# Side-chain substitutions in a nanobody against a LuxR family regulator

## The sequences and the site

The target was a LuxR family transcriptional regulator from Streptomycetaceae, or possibly one domain of it: MVELQAGRREWFCALAWARVLGGQGREADAWETLAPYVATRWWTAVVAAAELLEGWGRIDEAIDLTRTGMEAGHPMALEAYTRLLARHGRAGEAFDLLVPHIHDWVLATALVDVASVAGRDE

The starting binder was a 116-residue nanobody: QVQLQESGGGLVQAGGSLRLSCVASGRIFDDDLMVWFRQAPGKERKFVAAIVFSMTRYAESVKGRFTISRDNAKNTVHLQMNSLKPEDTAVYYCHSFDPRIKQDYWGKGTQVTVSS

Here is the predicted structure of the unmutated complex.
């Protein structure tokens, strides 16, 4: 397998294995499994790795990782980043980041979802 | 197919006020994203204000002077524009996004002209 040229089948196997390792408390090994894919800045890998970090309680690291992916300009990374912010008490910030993108239906949907979370703080 | 119709535009002197209305042909729900945009001659269309649920947001250039609101019983969204400036001169467009079917809609616009 050329690990830096991720194929869909090979990616799913790596992610599944990383999840097994994480469930066994082997977080460092799980991370090592995904690290080559994350290093390519492929948004799918970045988001998946951030979700593992979030599940392990490493929220700030998850946010920082998705911010890096968002800064690379992928619309799906922005969606993931803003939804992650909203889940962890930063819905107002997420809302502000999404407003300029209301012409994109994926991001407009995220805006509505984030707004429902932010509205509960009133 | 939702249709949006703006009204309330016109000519007003600087410092004055106008209230724009946008009437939808169907029911407006709390999770409909309702937005006002404006476009000055020869310029790109720019965001003015948005409302969804209890959340509102404004372009920095209008913050404190404009207020977006909606009346779901009348299927109407309003833009109250106070302390108007010549820079506010533009065609104002109503826009909605329905997240349930992922569809957006645009009105035809209403002209606002602010004289010195």
């Amino acid at each position: 397998m050329v690990e830096l040229q991720a194929g869909r089948r090979e990616w799913f196997c790596a992610l599944a294995w990383a999840r097994v390792l994480g469930g066994q408390g082997r977080e460092a090994d799980a991370w090592e499994t995904l690290a080559p894919y994350v290093a390519t800045r492929w948004w799918t890998a970045v988001v998946a790795a951030a979700e593992l970090l979030e599940g392990w309680g490493r929220i700030d690291e998850a946010i920082d990782l998705t911010r890096t992916g968002m800064e690379a300009g992928h619309p799906m990374a922005l969606e993931a980043y803003t939804r992650l912010l909203a889940r962890h008490g930063r819905a107002g910030e997420a809302f502000d980041l999404l407003v300029p993108h209301i012409h994109d239906w994926v991001l407009a949907t995220a805006l509505v979802d984030v707004a429902s979370v932010a509205g509960r703080d009133e | 197919q939702v249709q949006l119709q703006e009204s309330g535009g016109g000519l007003v002197q600087a410092g004055g006020s106008l209230r724009l209305s946008c009437v939808a042909s169907g029911r407006i729900f709390d999770d409909d994203l309702m937005v006002w945009f404006r476009q000055a001659p020869g310029k790109e269309r720019k965001f003015v204000a948005a409302i969804v649920f209890s959340m509102t947001r404004y372009a920095e250039s209008v913050k404190g002077r404009f207020t977006i609101s909606r009346d779901n019983a009348k299927n109407t969204v309003h833009l109250q524009m106070n302390s108007l400036k010549p820079e506010d001169t533009a065609v104002y467009y109503c826009h909605s996004f329905d997240p349930r079917i992922k569809q957006d809609y645009w009105g035809k616009g209403t002209q606002v002209t602010v004289s010195s």

Residues are numbered sequentially along each chain, not by an antibody scheme. Nothing was tested at the bench; all structures and effects on binding were computed.

The site was largely helical, with target I102 and H103 in a connecting loop. The nanobody's CDR2 covered target F95, V112 and A115 and formed a salt bridge with target D96. CDR1 and framework residues met target V99, I102 and L111, while CDR3 gathered around target W105. Each round applied one or more substitutions to the running best.

## CDR2 and its neighbours

In round 1, D31->S with R57->K was predicted to be roughly neutral for binding, and neither was retained. Binder position 31 only grazed target V112 in either form. Lysine at 57 preserved the salt bridge to target D96 and the contacts with target F95 and V99, which may explain why little changed.

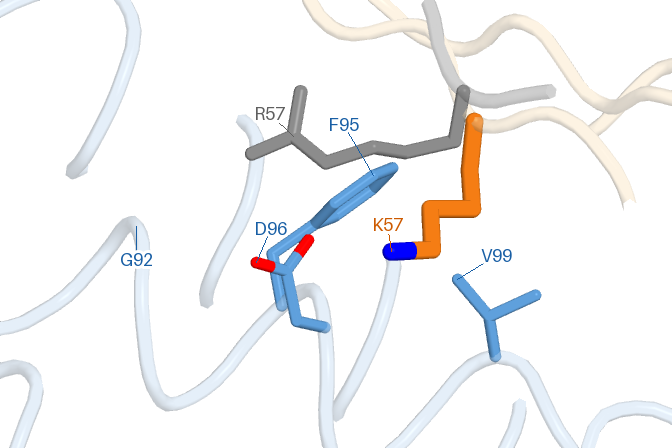
R57->K near target G92, F95, D96 and V99, with the old side chain gray, the new one orange and target residues blue. Dashes in these pictures mark polar contacts in a single prediction; the text goes by what most predictions agree on, which may be fewer bonds.

The V52->I form of round 2 was modelled to grip the target far less tightly and was discarded. Valine had nestled against target F95, V112 and A115, whereas the variant could not be placed reliably. The space may have been too small for another carbon.

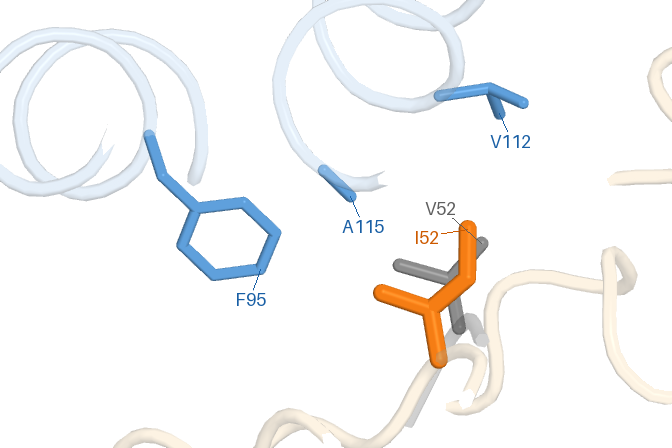
V52->I beside target F95, V112 and A115.

For the round 3 variant, S54->L with F97->L, binding was expected to be weaker, so the starting design stood. Binder position 54 exchanged a hydrogen bond to target E122 for a glancing contact with target G119. In CDR3, leucine at 97 kept target W105 but lost A108. Either substitution could have been responsible.

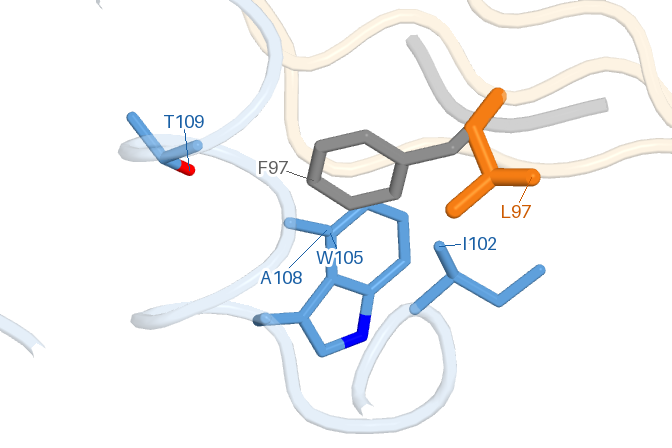
F97->L among target I102, W105, A108 and T109.

## CDR3 around target W105

According to the structural model, F97->I in round 4 increased binding, and it entered the running best. Phenylalanine had rested on target W105 and A108; isoleucine met target I102 instead. Binder P99 gained target A108 and T109, although binder R57 lost target F95. The smaller, branched side chain plausibly let CDR3 settle closer to the helix.

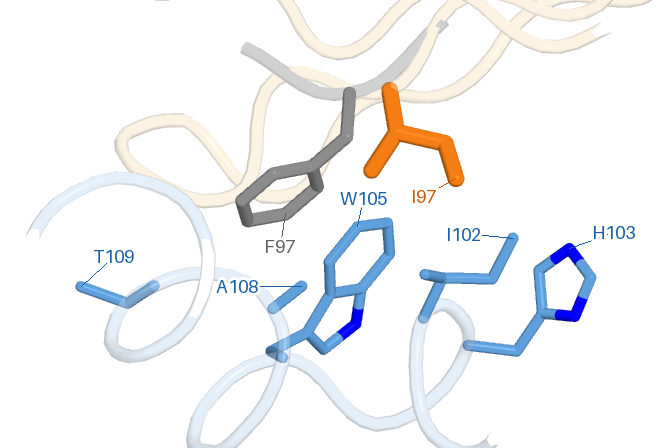
F97->I with target I102, H103, W105, A108 and T109.

Round 5 brought K102->F, which tended to worsen predicted binding and was dropped. Both side chains lay against target W105, so the contacts did not explain the decline.

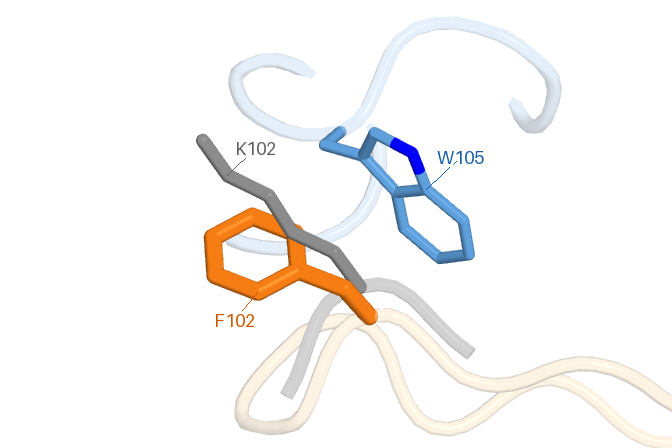
K102->F next to target W105.

The K102->G substitution of round 6 was predicted to leave the binder much less able to bind, and was rejected. No dependable bound arrangement emerged. Glycine removed the side chain that had leaned on target W105 and may also have loosened the loop.

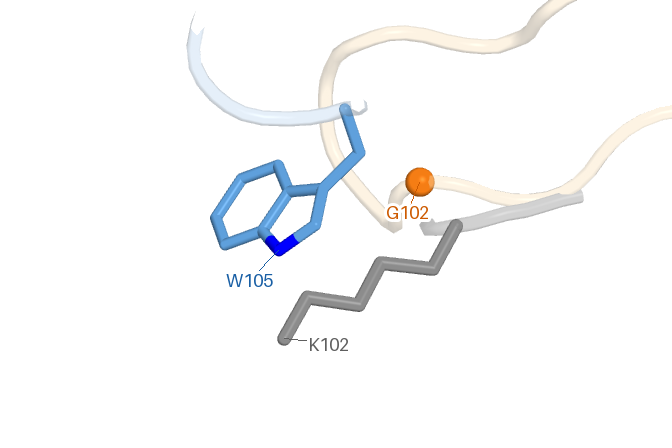
K102->G next to target W105.

In round 7, D104->K was computed to be beneficial and was carried forward. Position 104 stayed against target W105, while binder H95 gained contact with target H103. Lysine's long, positively charged side chain generally suits a tryptophan ring better than aspartate does, which may have helped seat this end of CDR3.

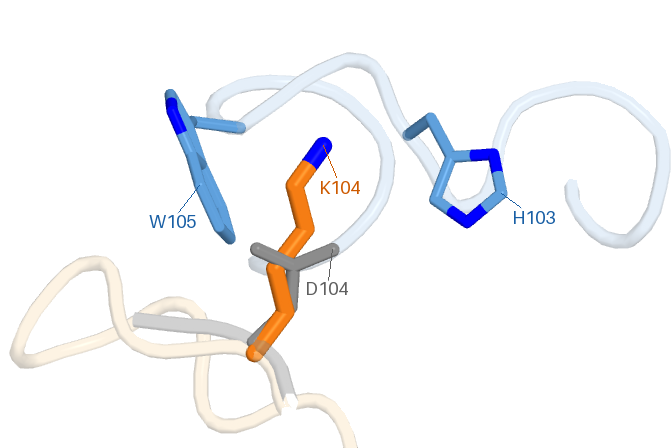
D104->K near target H103 and W105.

## CDR2 and CDR3 along the helices

The round 8 form, carrying R57->K and K102->M, was modelled to hold the target far less tightly and was set aside. Lysine at 57 kept target V99 but lost target F95 and the salt bridge to D96; arginine had reached both in the running best. Methionine still met target W105, but a hydrogen bond from binder H95 to target H103 disappeared. R57->K had been tolerated in round 1 on a different background, so the blame could not be apportioned.

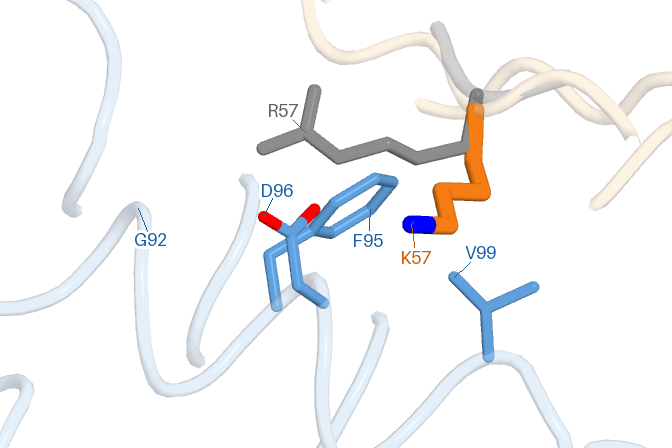
R57->K alongside target G92, F95, D96 and V99.

With R57->Y and R100->Y in round 9, binding was expected to be stronger, and both joined the running best. Tyrosine at 57 lay against target D96 and V99, giving up the salt bridge and target F95. At 100, arginine had only brushed target D113, whereas tyrosine hydrogen-bonded to it and covered target T109 and V112. These new contacts offered a plausible explanation, but neither substitution was tried alone.

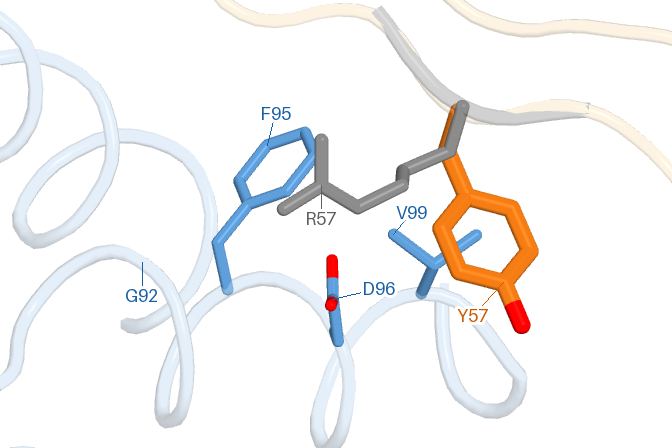
R57->Y alongside target G92, F95, D96 and V99.

By the model's account, M55->I in round 10 decreased binding, so methionine stayed. Both residues reached target F95, A115 and A118. Elsewhere, binder Y57 gained target F95 and binder F37 lost target H103. A branched side chain may have fitted less easily than flexible methionine, shifting the binder.

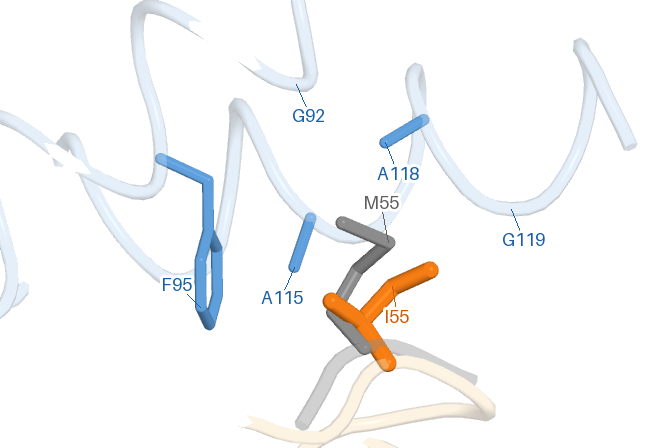
M55->I amid target G92, F95, A115, A118 and G119.

## The target loop and its flanks

Round 11 introduced H95->F, which sharply worsened predicted binding and was not kept. Histidine had both rested against target H103 and hydrogen-bonded to it; phenylalanine, unable to form that bond, found no lasting partner. Binder F37 also lost target H103, and binder I97 moved from target I102 to W105. The histidine therefore appeared to help align its neighbours on the loop.

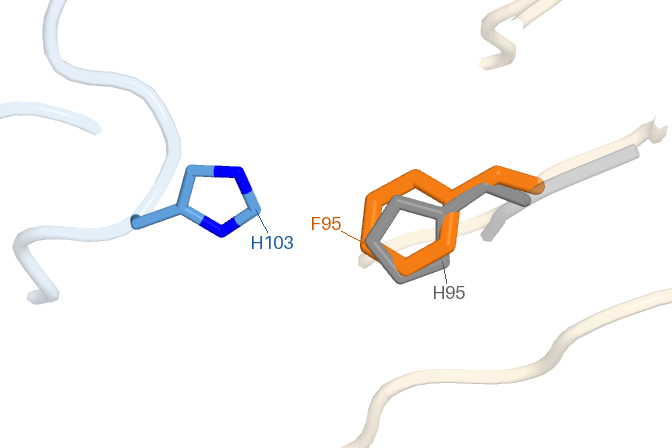
H95->F opposite target H103.

In round 12, K102->I was predicted to leave the nanobody far less able to bind, and lysine remained. Lysine had contacted target W105, but the variant's placement was too uncertain to interpret. Together with the phenylalanine and glycine results, this suggested that a flexible chain, a positive charge or both mattered here.

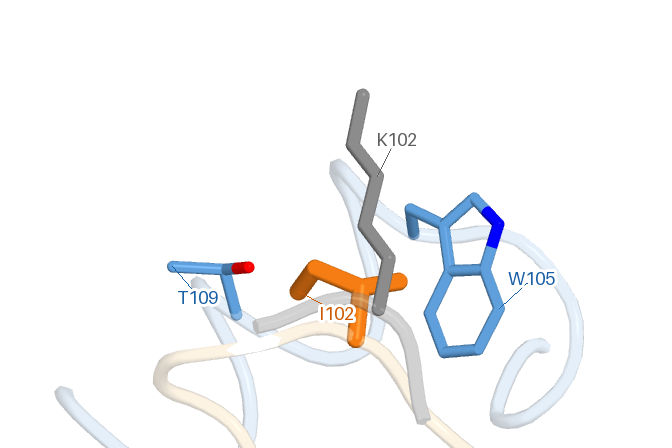
K102->I, laid onto the earlier design's pose, near target W105 and T109.

The round 13 substitution, M55->G, was computed to be highly detrimental and was discarded. Where methionine had spanned target F95, A115 and A118, glycine scarcely reached F95. Binder Y57 gained target F95, but binder H95 lost its hydrogen bond to target H103. Uncovering the nonpolar patch probably accounted for much of the loss.

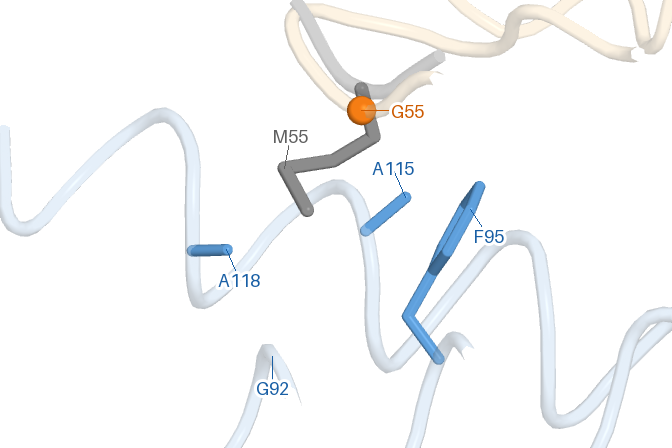
M55->G amid target G92, F95, A115 and A118.

The form with Y100->E and Q103->R, in round 14, was modelled to grip about as tightly as the running best, which stayed unchanged. Glutamate lost tyrosine's contacts with target T109, V112 and D113. Binder position 103 remained at the fringe of target W105, and binder K104 gained target H103. Either something compensated for the loss, or tyrosine mattered less than its contacts implied.

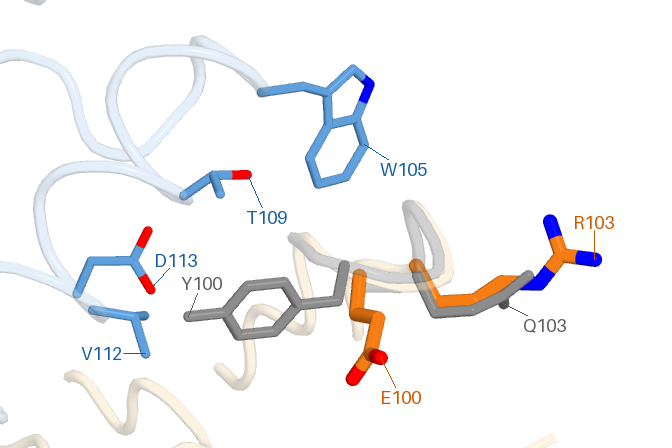
Y100->E and Q103->R with target W105, T109, V112 and D113.

For H95->W in round 15, binding was expected to be much weaker, and histidine was retained. Tryptophan reached target I102 and H103 but lacked histidine's hydrogen bond. Binder F37 lost both of these target residues, and binder I97 shifted from target I102 to W105 and A108. The larger ring seemed to displace its neighbours, a cost that a new hydrogen bond from binder K104 to the backbone of target H103 did not offset.

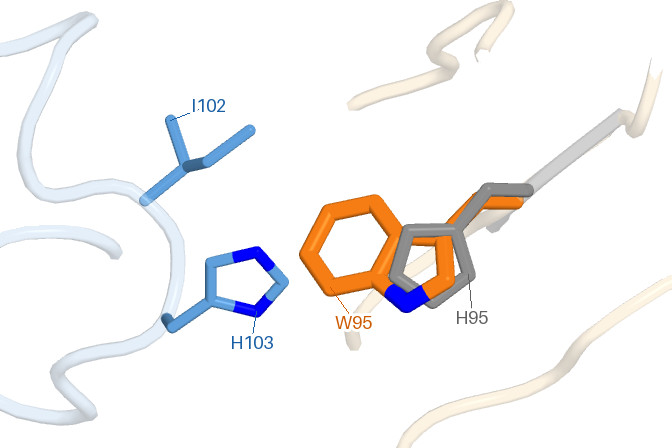
H95->W opposite target I102 and H103.

## The edges at target D113 and D96

According to the model, Y100->H in round 16 left binding essentially unaffected, and tyrosine was kept. Histidine only skimmed target T109, V112 and D113, without tyrosine's hydrogen bond. As in round 14, close contact at this position appeared dispensable.

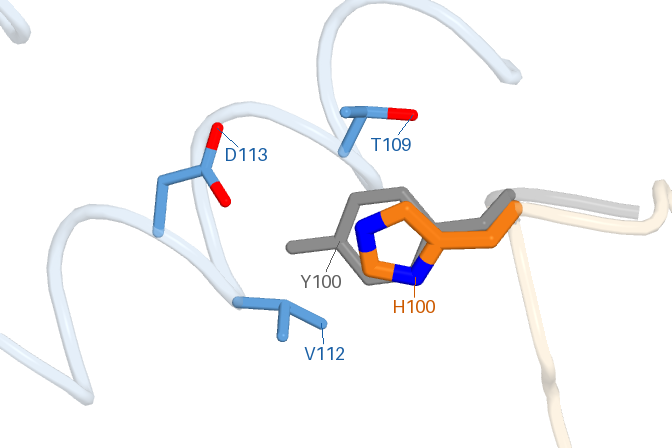
Y100->H beside target T109, V112 and D113.

Round 17 tried Y57->V, which tended to worsen modelled binding and was not adopted. Valine kept target V99 and gained F95 but no longer reached D96. Reaching that aspartate may have mattered more than touching the phenylalanine.

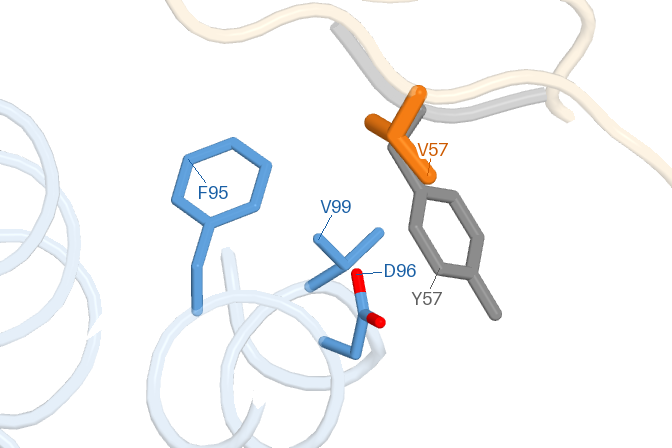
Y57->V beside target F95, D96 and V99.

## The resulting interface

The best design overall came from round 9 and carried R57->Y, F97->I, R100->Y and D104->K. It was predicted to bind far better than the start, with moderate confidence in the modelled interface.

Its sequence was: QVQLQESGGGLVQAGGSLRLSCVASGRIFDDDLMVWFRQAPGKERKFVAAIVFSMTYYAESVKGRFTISRDNAKNTVHLQMNSLKPEDTAVYYCHSIDPYIKQKYWGKGTQVTVSS

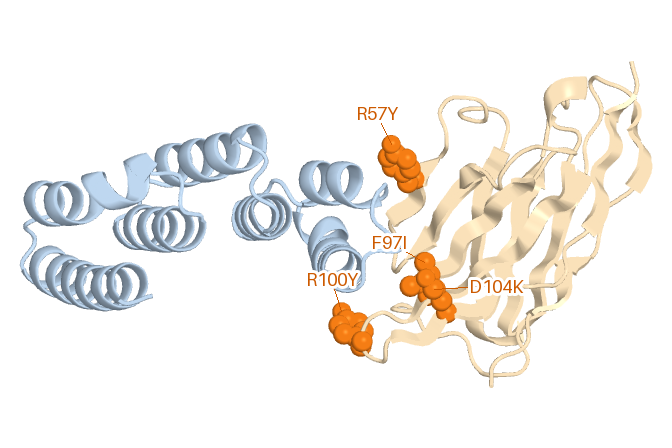
The whole final complex, with the target pale blue, the binder pale orange and side chains that differ from the start as orange spheres.

The predictions favored closely fitted nonpolar side chains over target F95, V112 and A115, namely valine at binder 52 and methionine at 55. At the target's I102 and H103 loop they favored a hydrogen-bonding histidine at binder 95 and isoleucine at 97, supported by framework F37. Beside target W105 they favored lysine at binder 102 and 104. Binder 57 appeared to need a side chain that reached target D96 and V99, though not necessarily a salt bridge, while binder 100 was comparatively tolerant.

The predictions argued against enlarging binder 52, branching or removing the side chain at 55, shortening 57 to valine, placing a larger aromatic ring at 95, or replacing the lysine at 102 with glycine or a hydrophobic residue.